The binder covers a patch on a Bacteroidota phage tail protein where a short helical stretch, rich in serines and small side chains, lies among loops. One loop presents a glycine and an arginine, and the segment near the C-terminus offers a phenylalanine, another arginine and accessible backbone. The target sequence given here may be a single domain of the protein. All structures and outcomes below are computed predictions, with no affinity measurements behind them.

Target: MDPFLGQIVLFGGNFAPRGWALCEGQLLPISQYSALFSILGTIYGGDGRTTFALPDLRGRAAISSGRGPGLSDRRLGSRSGQETHTLTIPEMPSHNHSAQGTVKVSSADSTKTAATADSSIATPGAQVGRGFTATMGFNDATPDISLNAPSNSVTVNNNGGNLAHNNMQPYLTTNYIIALQGVFPSRN

Starting design, an 89-residue helical minibinder: GDEERLAEYREMWEENADDPSGRASAFAGYANAARSGDADSIGDDPAAFASSVTDEELDAMVDAVAEEEGLTDRDSLREFWEDRLDVMS

Structure prediction before any mutation:
Amino acid sequence: MDPFLGQIVLFGGNFAPRGWALCEGQLLPISQYSALFSILGTIYGGDGRTTFALPDLRGRAAISSGRGPGLSDRRLGSRSGQETHTLTIPEMPSHNHSAQGTVKVSSADSTKTAATADSSIATPGAQVGRGFTATMGFNDATPDISLNAPSNSVTVNNNGGNLAHNNMQPYLTTNYIIALQGVFPSRN
Amino acid sequence: GDEERLAEYREMWEENADDPSGRASAFAGYANAARSGDADSIGDDPAAFASSVTDEELDAMVDAVAEEEGLTDRDSLREFWEDRLDVMS
């Protein structure tokens, strides 16, 4: 049976059979393909004066045009989608990370009157003669007053690399071919 | 826009009076552009164009295209182009 003019089918060969072309978006002269141009117009490209284009299905999945129930309208010849995607912050699920902080003091006697880099808070008191005399500076009550905000600095570093990930489903390529010759399809 | 295209296709139609293949190209372009729905074409009237196409001209275009472009069913092409004329009328 002869194909319908403009019929698109899958073909396993790496060439177009006589009377067919691969769907690679190529321009055809209207003067030689006026019947096919009557069907396709410039839906897939071309200037409409001397040329029109075939569909380009390389690397694309074919879907039906129109508006399916509960779906967006898709005009014939339109293209959309991306081979890769980089997540944006709004696309990420809400999440958090556990963090623990511990504040330690030294149980040893104090030896300094002023803080220096990397000093510890230690048992308060004074050197008196050869001895150390401790001063009260701790209790067992539940803490209830915050230190000045700069007294505690916590940095949470970035995680993740912001890399694009593959957005293609598993695929196996064959070729789409379109009939350049054949039976002119009836609209009715 | 499509208004400018209608006038260009009509001029191609007129320029190709003795060439049925050229007329077929012009007709296909005109009908496709008219179908896109811009009825406010300045200087062009699809109904007038459709009325000016004779059965003899249509037959000559169908015959030329079927022979030159390898169609195996001339009647389907003729019916398709008749429907295009009716829509423009």

At the start, the binder's first helix meets the target loop at Asp47 to Arg49, and its second lies against target Phe37 and Ser38. The fourth helix meets target Gln32 to Ala35. The following loop and the fifth helix run along target Gly182 to Arg187, with the helix also reaching target Ser38. Each design is made from, and compared with, the best so far, called the parent. Replacements always refer to the binder.

The first design combines p.Glu69His, p.Thr72Tyr, p.Glu79Gln and p.Arg84Glu, and it ranks far worse than the parent. In the parent, binder Glu69 on the fourth helix hydrogen-bonds to target Ser34 and Ala35, and loop residue Thr72 bonds to target Asp2 and Gly182. On the binder's fifth helix, Glu79 only grazes target Ser186, while Arg84 bonds to the backbone of target Ser38. The variant cannot be placed reliably. Disrupted hydrogen bonding is a plausible cause, but no single replacement can be blamed.

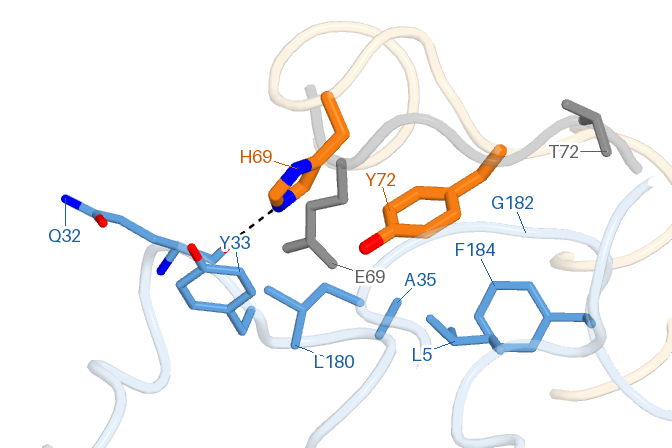
The p.Glu69His and p.Thr72Tyr sites near target Gln32, Tyr33, Ala35 and Gly182, with old side chains gray, new ones orange and target residues blue. Here and below, any dashes link polar atoms that lie close in one sampled model; the text goes by what most predictions agree on, which may be fewer bonds.

Next come p.Glu8Asp, p.Tyr9Phe, p.Phe80Leu and p.Arg84Tyr, which together are predicted to impair binding. On the parent's first helix, Glu8 forms a salt bridge with target Arg49 and Tyr9 hydrogen-bonds to the backbone of target Gly48. Binder Phe80, on the fifth helix, rests against target Ser38, Phe184 and Arg187. Aspartate shortens the acid's reach and phenylalanine lacks tyrosine's hydroxyl, but without a dependable model of the complex these remain possible explanations only.

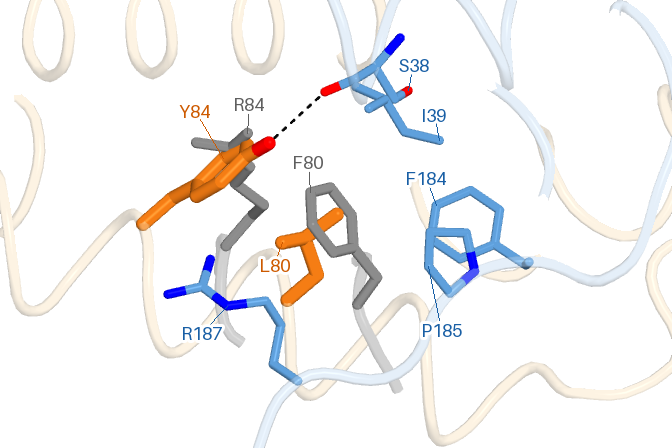
The p.Phe80Leu and p.Arg84Tyr sites beside target Ser38, Phe184 and Arg187.

With p.Asp45Leu and p.Phe80Gln, the design ranks better and becomes the parent. Binder position 45, on the third helix, has no consistent target contact with either side chain. Binder Gln80 stays against target Phe184 and exchanges the ring's other contacts for target Ser186. The binder loop also adjusts: Leu71 moves from target Ala35 to Leu5, Thr72 settles against target Asp2, and Asp73 meets target Val183. A flexible amide may suit this partly polar site, although the paired change does not isolate its effect.

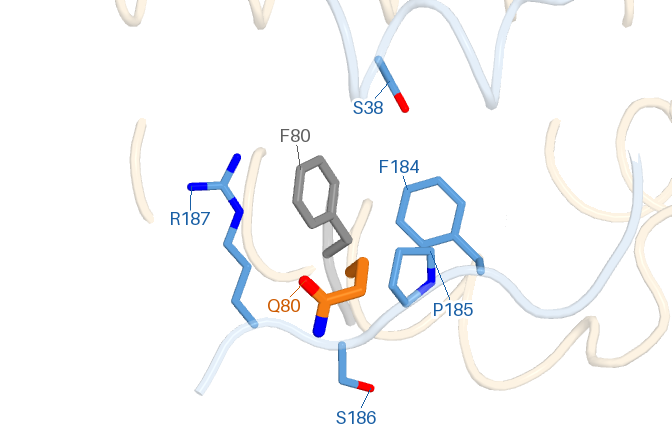
The p.Phe80Gln site with target Ser38, Phe184, Ser186 and Arg187.

The single replacement p.Thr72Asp makes the design far less likely to bind, by the model. Binder Thr72 lies against target Asp2 and hydrogen-bonds to it, while its main chain pairs with that of target Gly182. Aspartate removes the hydroxyl donor and would put a negative charge next to another. That repulsion is an inference, since the variant finds no well-defined position on the target.

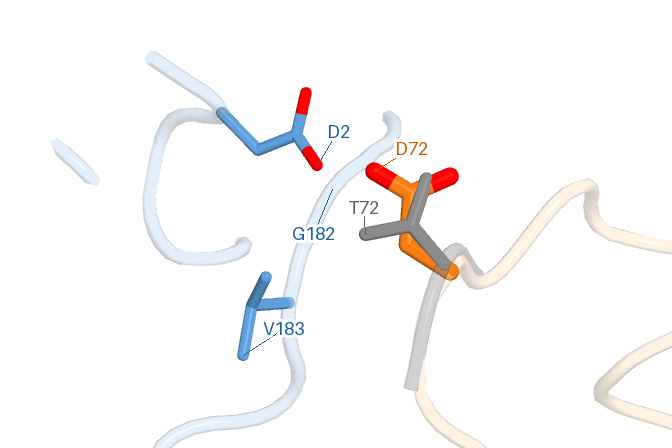
The p.Thr72Asp site among target Asp2, Gly182 and Val183.

On the second helix, p.Ser25Ile and p.Gly29Ala give a design expected to be a much weaker binder. Binder Ser25 only brushes target Ile30, Ser31 and Ser34, and binder Gly29 just reaches target Phe37. Such light contact need not mean there is space to fill. Larger side chains may hold the helix away from the surface, though no trustworthy complex emerges to show which, if either, is in the way.

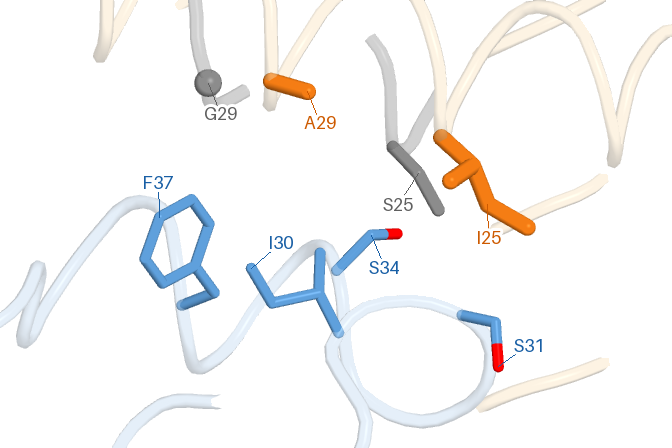
The p.Ser25Ile and p.Gly29Ala sites facing target Ile30, Ser31, Ser34 and Phe37.

A design carrying p.Arg5Ile is predicted to bind better and takes over as the parent. Binder Arg5, on the first helix, hydrogen-bonds to the backbone of target Asp47 but also brings its positive charge close to target Arg49. Isoleucine makes no persistent target contact in this model. The likely reading is that relief from charge repulsion outweighs the lost hydrogen bond.

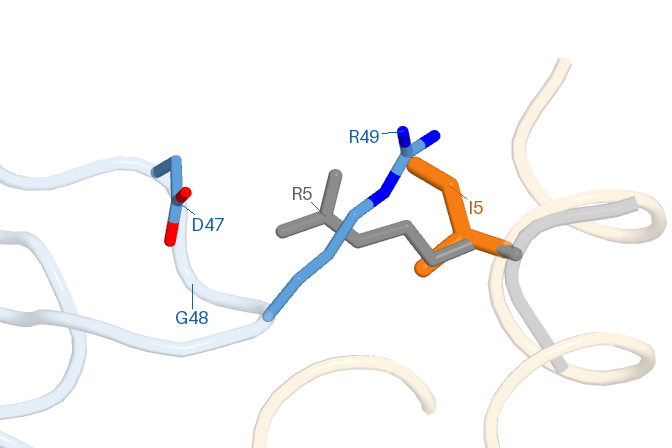
The p.Arg5Ile site by target Asp47, Gly48 and Arg49.

Pairing p.Val65Ile with p.Glu69Arg on the fourth helix is predicted to impair binding severely. Binder Val65 has only glancing contact with target Ser34 and Ala35. Binder Glu69 fits against target Gln32, Tyr33 and Ser34, bonding to the Ser34 side chain and to the backbone of Ser34 and Ala35. Arginine is a donor and probably cannot stand in for a carboxylate that accepts these bonds. The variant has no reliable placement, and a contribution from isoleucine cannot be excluded.

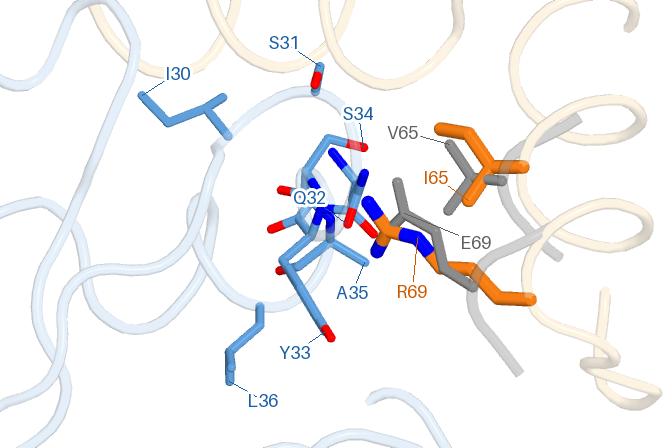
The p.Glu69Arg and p.Val65Ile sites, overlaid on the parent's pose, near target Gln32 to Ala35.

The reversion p.Gln80Phe, made alone, ranks far worse. The ring keeps contact with target Phe184 and regains target Ser38 in place of Ser186, and binder Ser76 now leans on target Phe184. In the binder loop, however, Leu71 leaves target Leu5, and Thr72 loses both its packing and its hydrogen bond with target Asp2. Glutamine is favored in this parent, perhaps because it lets that loop sit closer to the target's N-terminus.

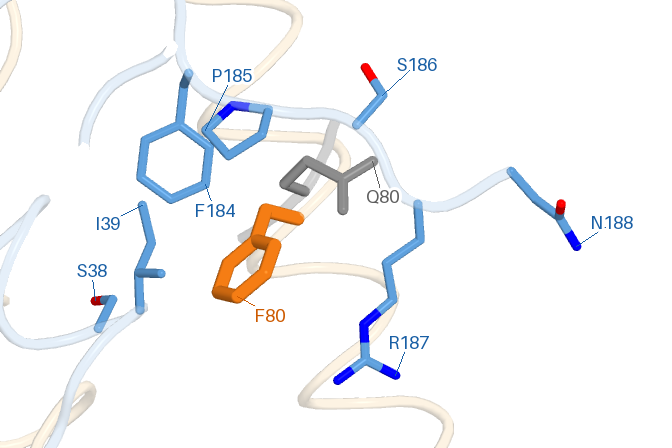
The p.Gln80Phe site with target Ser38, Ile39, Phe184 and Ser186.

Together, p.Arg35Tyr, p.Glu69Ala, p.Leu71Trp and p.Arg84Met yield a design predicted to bind much worse. The binder shifts on the target. Its Tyr35 and Met84 both reach target Ser38 and Phe184, but its Ala69 retains only contact with target Gln32, and its Trp71 scarcely engages. Binder Glu8 loses the salt bridge to target Arg49, and binder Asn32 loses its bond to the backbone of target Phe37. The added packing apparently fails to repay the lost polar interactions.

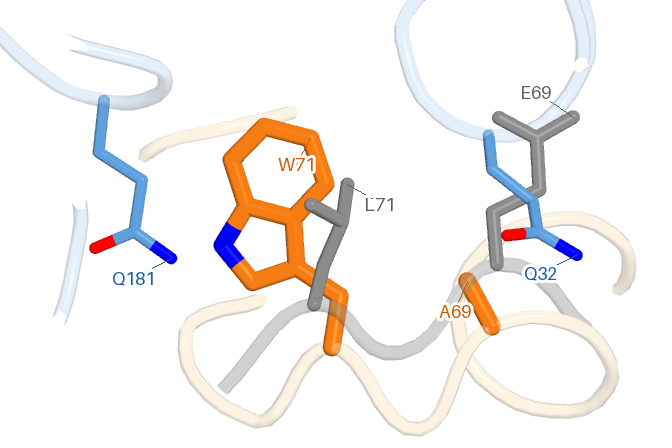
The p.Glu69Ala and p.Leu71Trp sites near target Gln32 and Gln181, with the parent overlaid on the new pose.

The set p.Tyr9His, p.Asp73Asn, p.Gln80Phe and p.Ser89Gln is predicted to improve binding, and all are carried forward. Binder His9 keeps the bond to the backbone of target Gly48 and, along with binder Glu8, now presses against target Arg49. Binder Phe80 contacts target Ser38, Phe184 and Arg187, and binder Leu71 gains target Phe184. Binder Asn73 only skims target Val183 and Phe184, binder Gln89 has no lasting contact, and binder Asn32 trades its hydrogen bond to target Phe37 for packing. Since p.Gln80Phe alone is strongly unfavorable, its companions evidently offset or alter its effect. Closer packing around target Arg49 is one candidate.

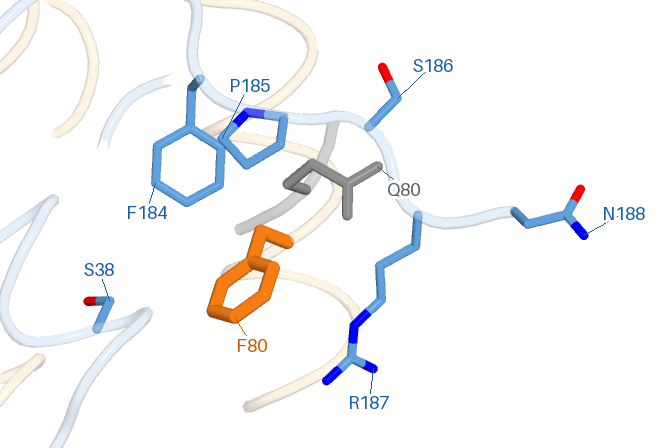
The p.Gln80Phe site beside target Ser38, Phe184, Pro185 and Arg187.

With p.Glu69Leu alone, the design is much less likely to bind, by the model. Leucine offers similar bulk, but its side chain cannot make glutamate's hydrogen bonds to target Ser34 and Ala35, and no convincing bound arrangement results. This isolated change suggests that filling the site is insufficient without the polar tip.

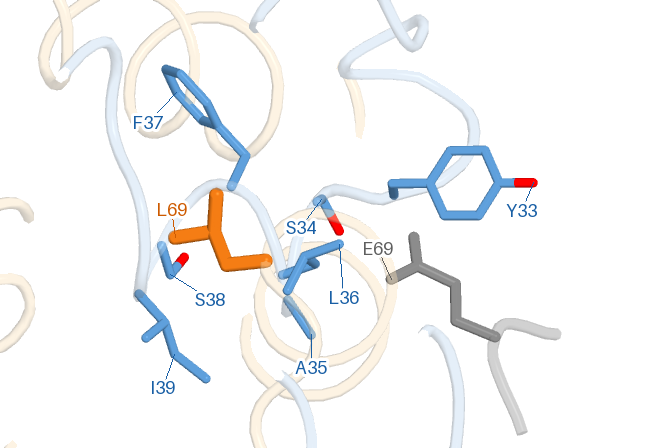
The p.Glu69Leu site, overlaid on the parent's pose, with target Tyr33, Ser34, Ala35 and Ser38.

A design with p.Ala28Glu, p.Glu69Lys, p.Leu71Glu and p.Leu77Met ranks far worse. In the parent, Ala28 sits against target Ser34 and Phe37, Leu71 against target Leu5, Ala35 and Phe184, and Leu77 against target Phe184. The replacements put acids into largely nonpolar contacts and reverse the charge at binder position 69. Any of these could explain why the model cannot settle on a complex.

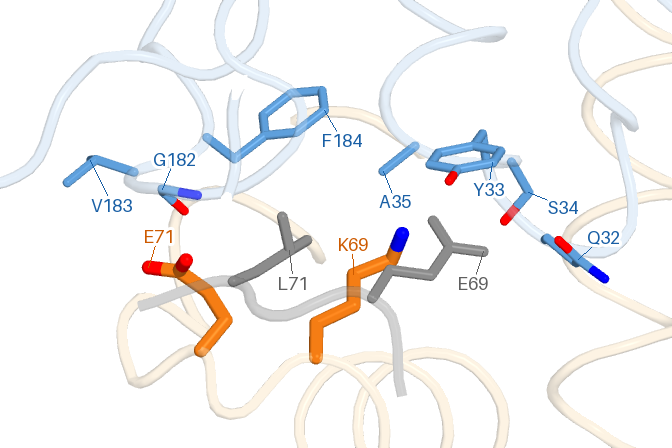
The p.Glu69Lys and p.Leu71Glu sites, overlaid on the parent's pose, near target Ser34, Ala35 and Phe184.

Introducing p.Ala28Phe and p.Glu69Tyr is expected to give a far weaker binder. Both positions face the target's helical stretch around Ser34. A ring may be too large for the space alanine occupies, and tyrosine is unlikely to reproduce glutamate's hydrogen-bond geometry. The variant's placement is uncertain, and the two effects cannot be separated.

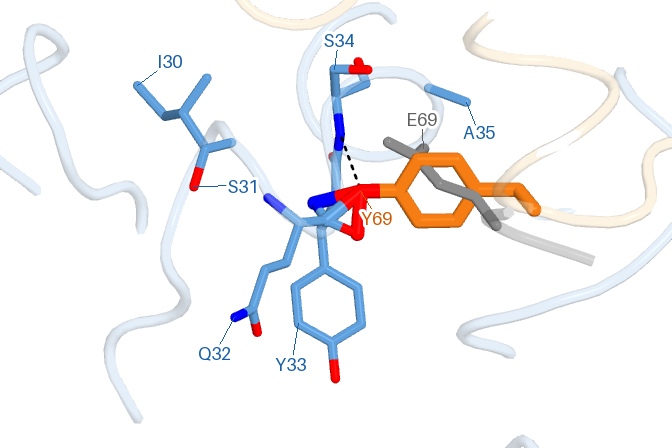
The p.Glu69Tyr site alongside target Ile30 to Ala35.

After p.Gly37Asp, the design ranks about the same, and the parent is kept. Neither glycine nor aspartate at this binder loop position holds a contact with the target, which probably explains why the added charge matters so little.

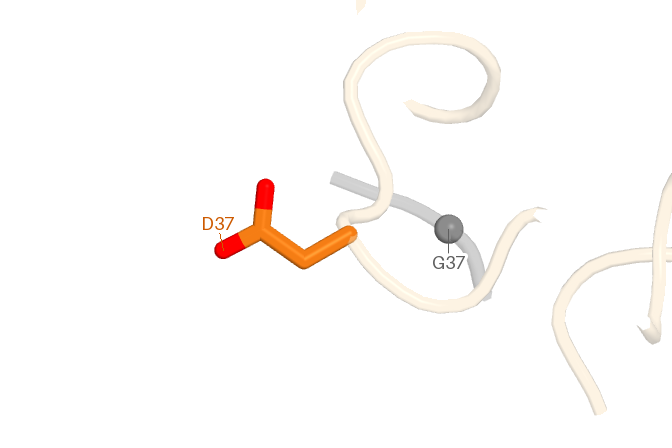
The p.Gly37Asp site, with the parent overlaid on the new pose and no target residue near enough to draw.

The adjacent replacements p.Glu69Gly and p.Gly70Arg are predicted to impair binding greatly. Without a side chain, binder position 69 gives up its hold on target Gln32 to Ala35. The main-chain hydrogen bond from binder Gly70 to target Gly182 also disappears, with arginine merely brushing target Gln181 and Gly182, and binder Leu71 comes off target Ala35. Glycine at position 70 may permit a turn that arginine disfavors, but the loss of glutamate could account for the result by itself.

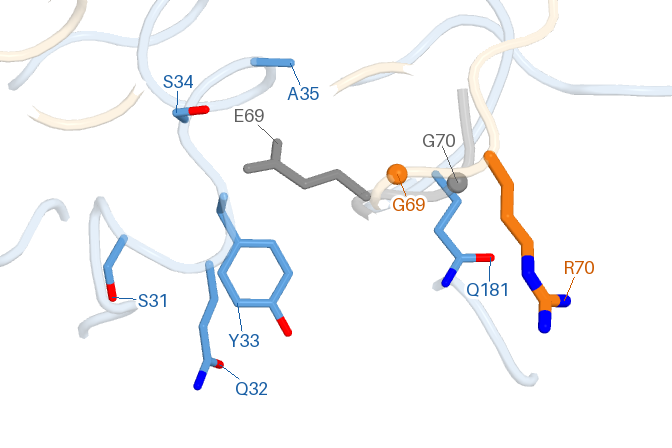
The p.Glu69Gly and p.Gly70Arg sites with target Gln32, Ser34, Ala35 and Gln181.

The replacement p.Glu69Gln leaves predicted binding essentially unchanged and is not carried forward. Binder Gln69 keeps the hydrogen bonds to target Ser34 and Ala35 and also bonds to the backbone of target Gln32, while binder Leu71 loses contact with target Phe184. Glutamine shares glutamate's length and has an accepting oxygen, so the site appears to depend on reach and hydrogen bonding more than on negative charge.

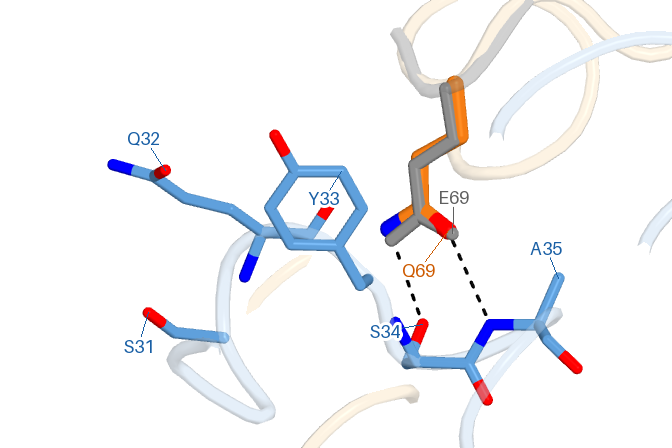
The p.Glu69Gln site against target Gln32, Tyr33, Ser34 and Ala35.

On the fifth helix, p.Phe80Ile with p.Asp83Ala is predicted to bind far worse. Binder Ile80 still meets target Phe184 but does not span to target Ser38 and Arg187 as the ring does. Alanine removes the salt bridge between binder Asp83 and target Arg187, and binder Leu71 also parts from target Phe184. Both replacements withdraw contact from the same target arginine, so either or both may be responsible.

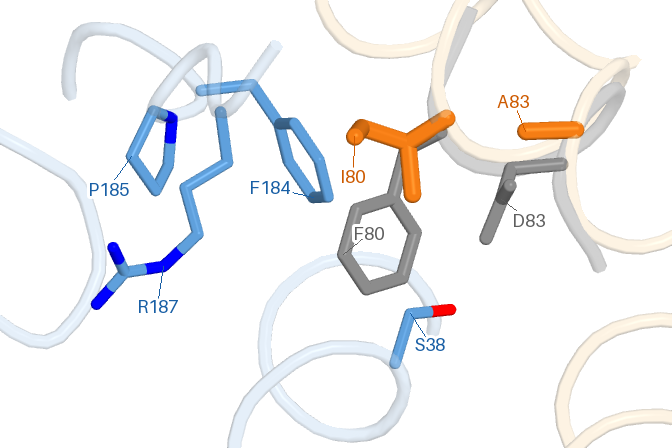
The p.Phe80Ile and p.Asp83Ala sites near target Ser38, Phe184 and Arg187.

The best design overall carries p.Arg5Ile, p.Tyr9His, p.Asp45Leu, p.Asp73Asn and p.Ser89Gln, with position 80 back at its original phenylalanine. It ranks far better than the start, and its interface is predicted with confidence. In this final model, binder Ile5 also lies against target Arg49.

Final design: GDEEILAEHREMWEENADDPSGRASAFAGYANAARSGDADSIGDLPAAFASSVTDEELDAMVDAVAEEEGLTNRDSLREFWEDRLDVMQ

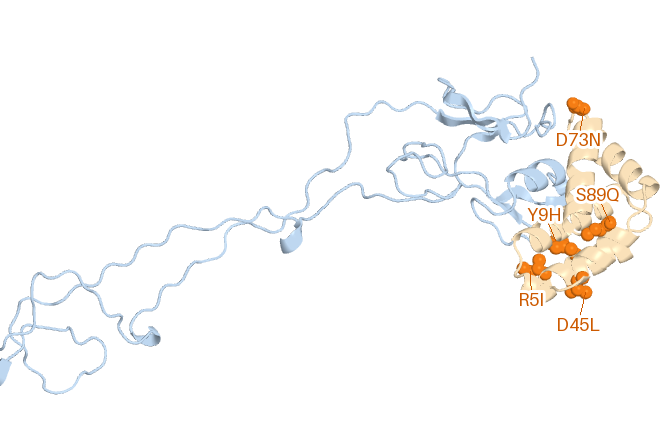
The whole final complex, with the target pale blue, the binder pale orange and side chains that differ from the start as orange spheres.

The predictions most clearly favor glutamate or glutamine at binder position 69, placed to hydrogen-bond with target Ser34 and Ala35. Every design with another residue there ranks far worse, although only leucine is tested alone. Around target Arg49, they favor an acid at binder position 8, a side chain at position 9 that can bond to the backbone of target Gly48, and uncharged isoleucine over arginine at position 5.

Along the target's C-terminal segment, the favored binder pairs the backbone of its Gly70 and Thr72 with target Gly182 and gathers its Leu71, Ser76, Leu77 and Phe80 around target Phe184. Whether phenylalanine or glutamine does better at position 80 appears to depend on the rest of the sequence. Binder Asp83 meets target Arg187, and binder Trp81 and Arg84 hydrogen-bond to target Ser38. The predictions argue against aspartate at binder position 72, beside target Asp2. On the weaker evidence of combined replacements, they also discourage bulk at binder positions 25, 28 and 29, charge at position 71, and trading the polar contacts at positions 69 and 83 for nonpolar side chains.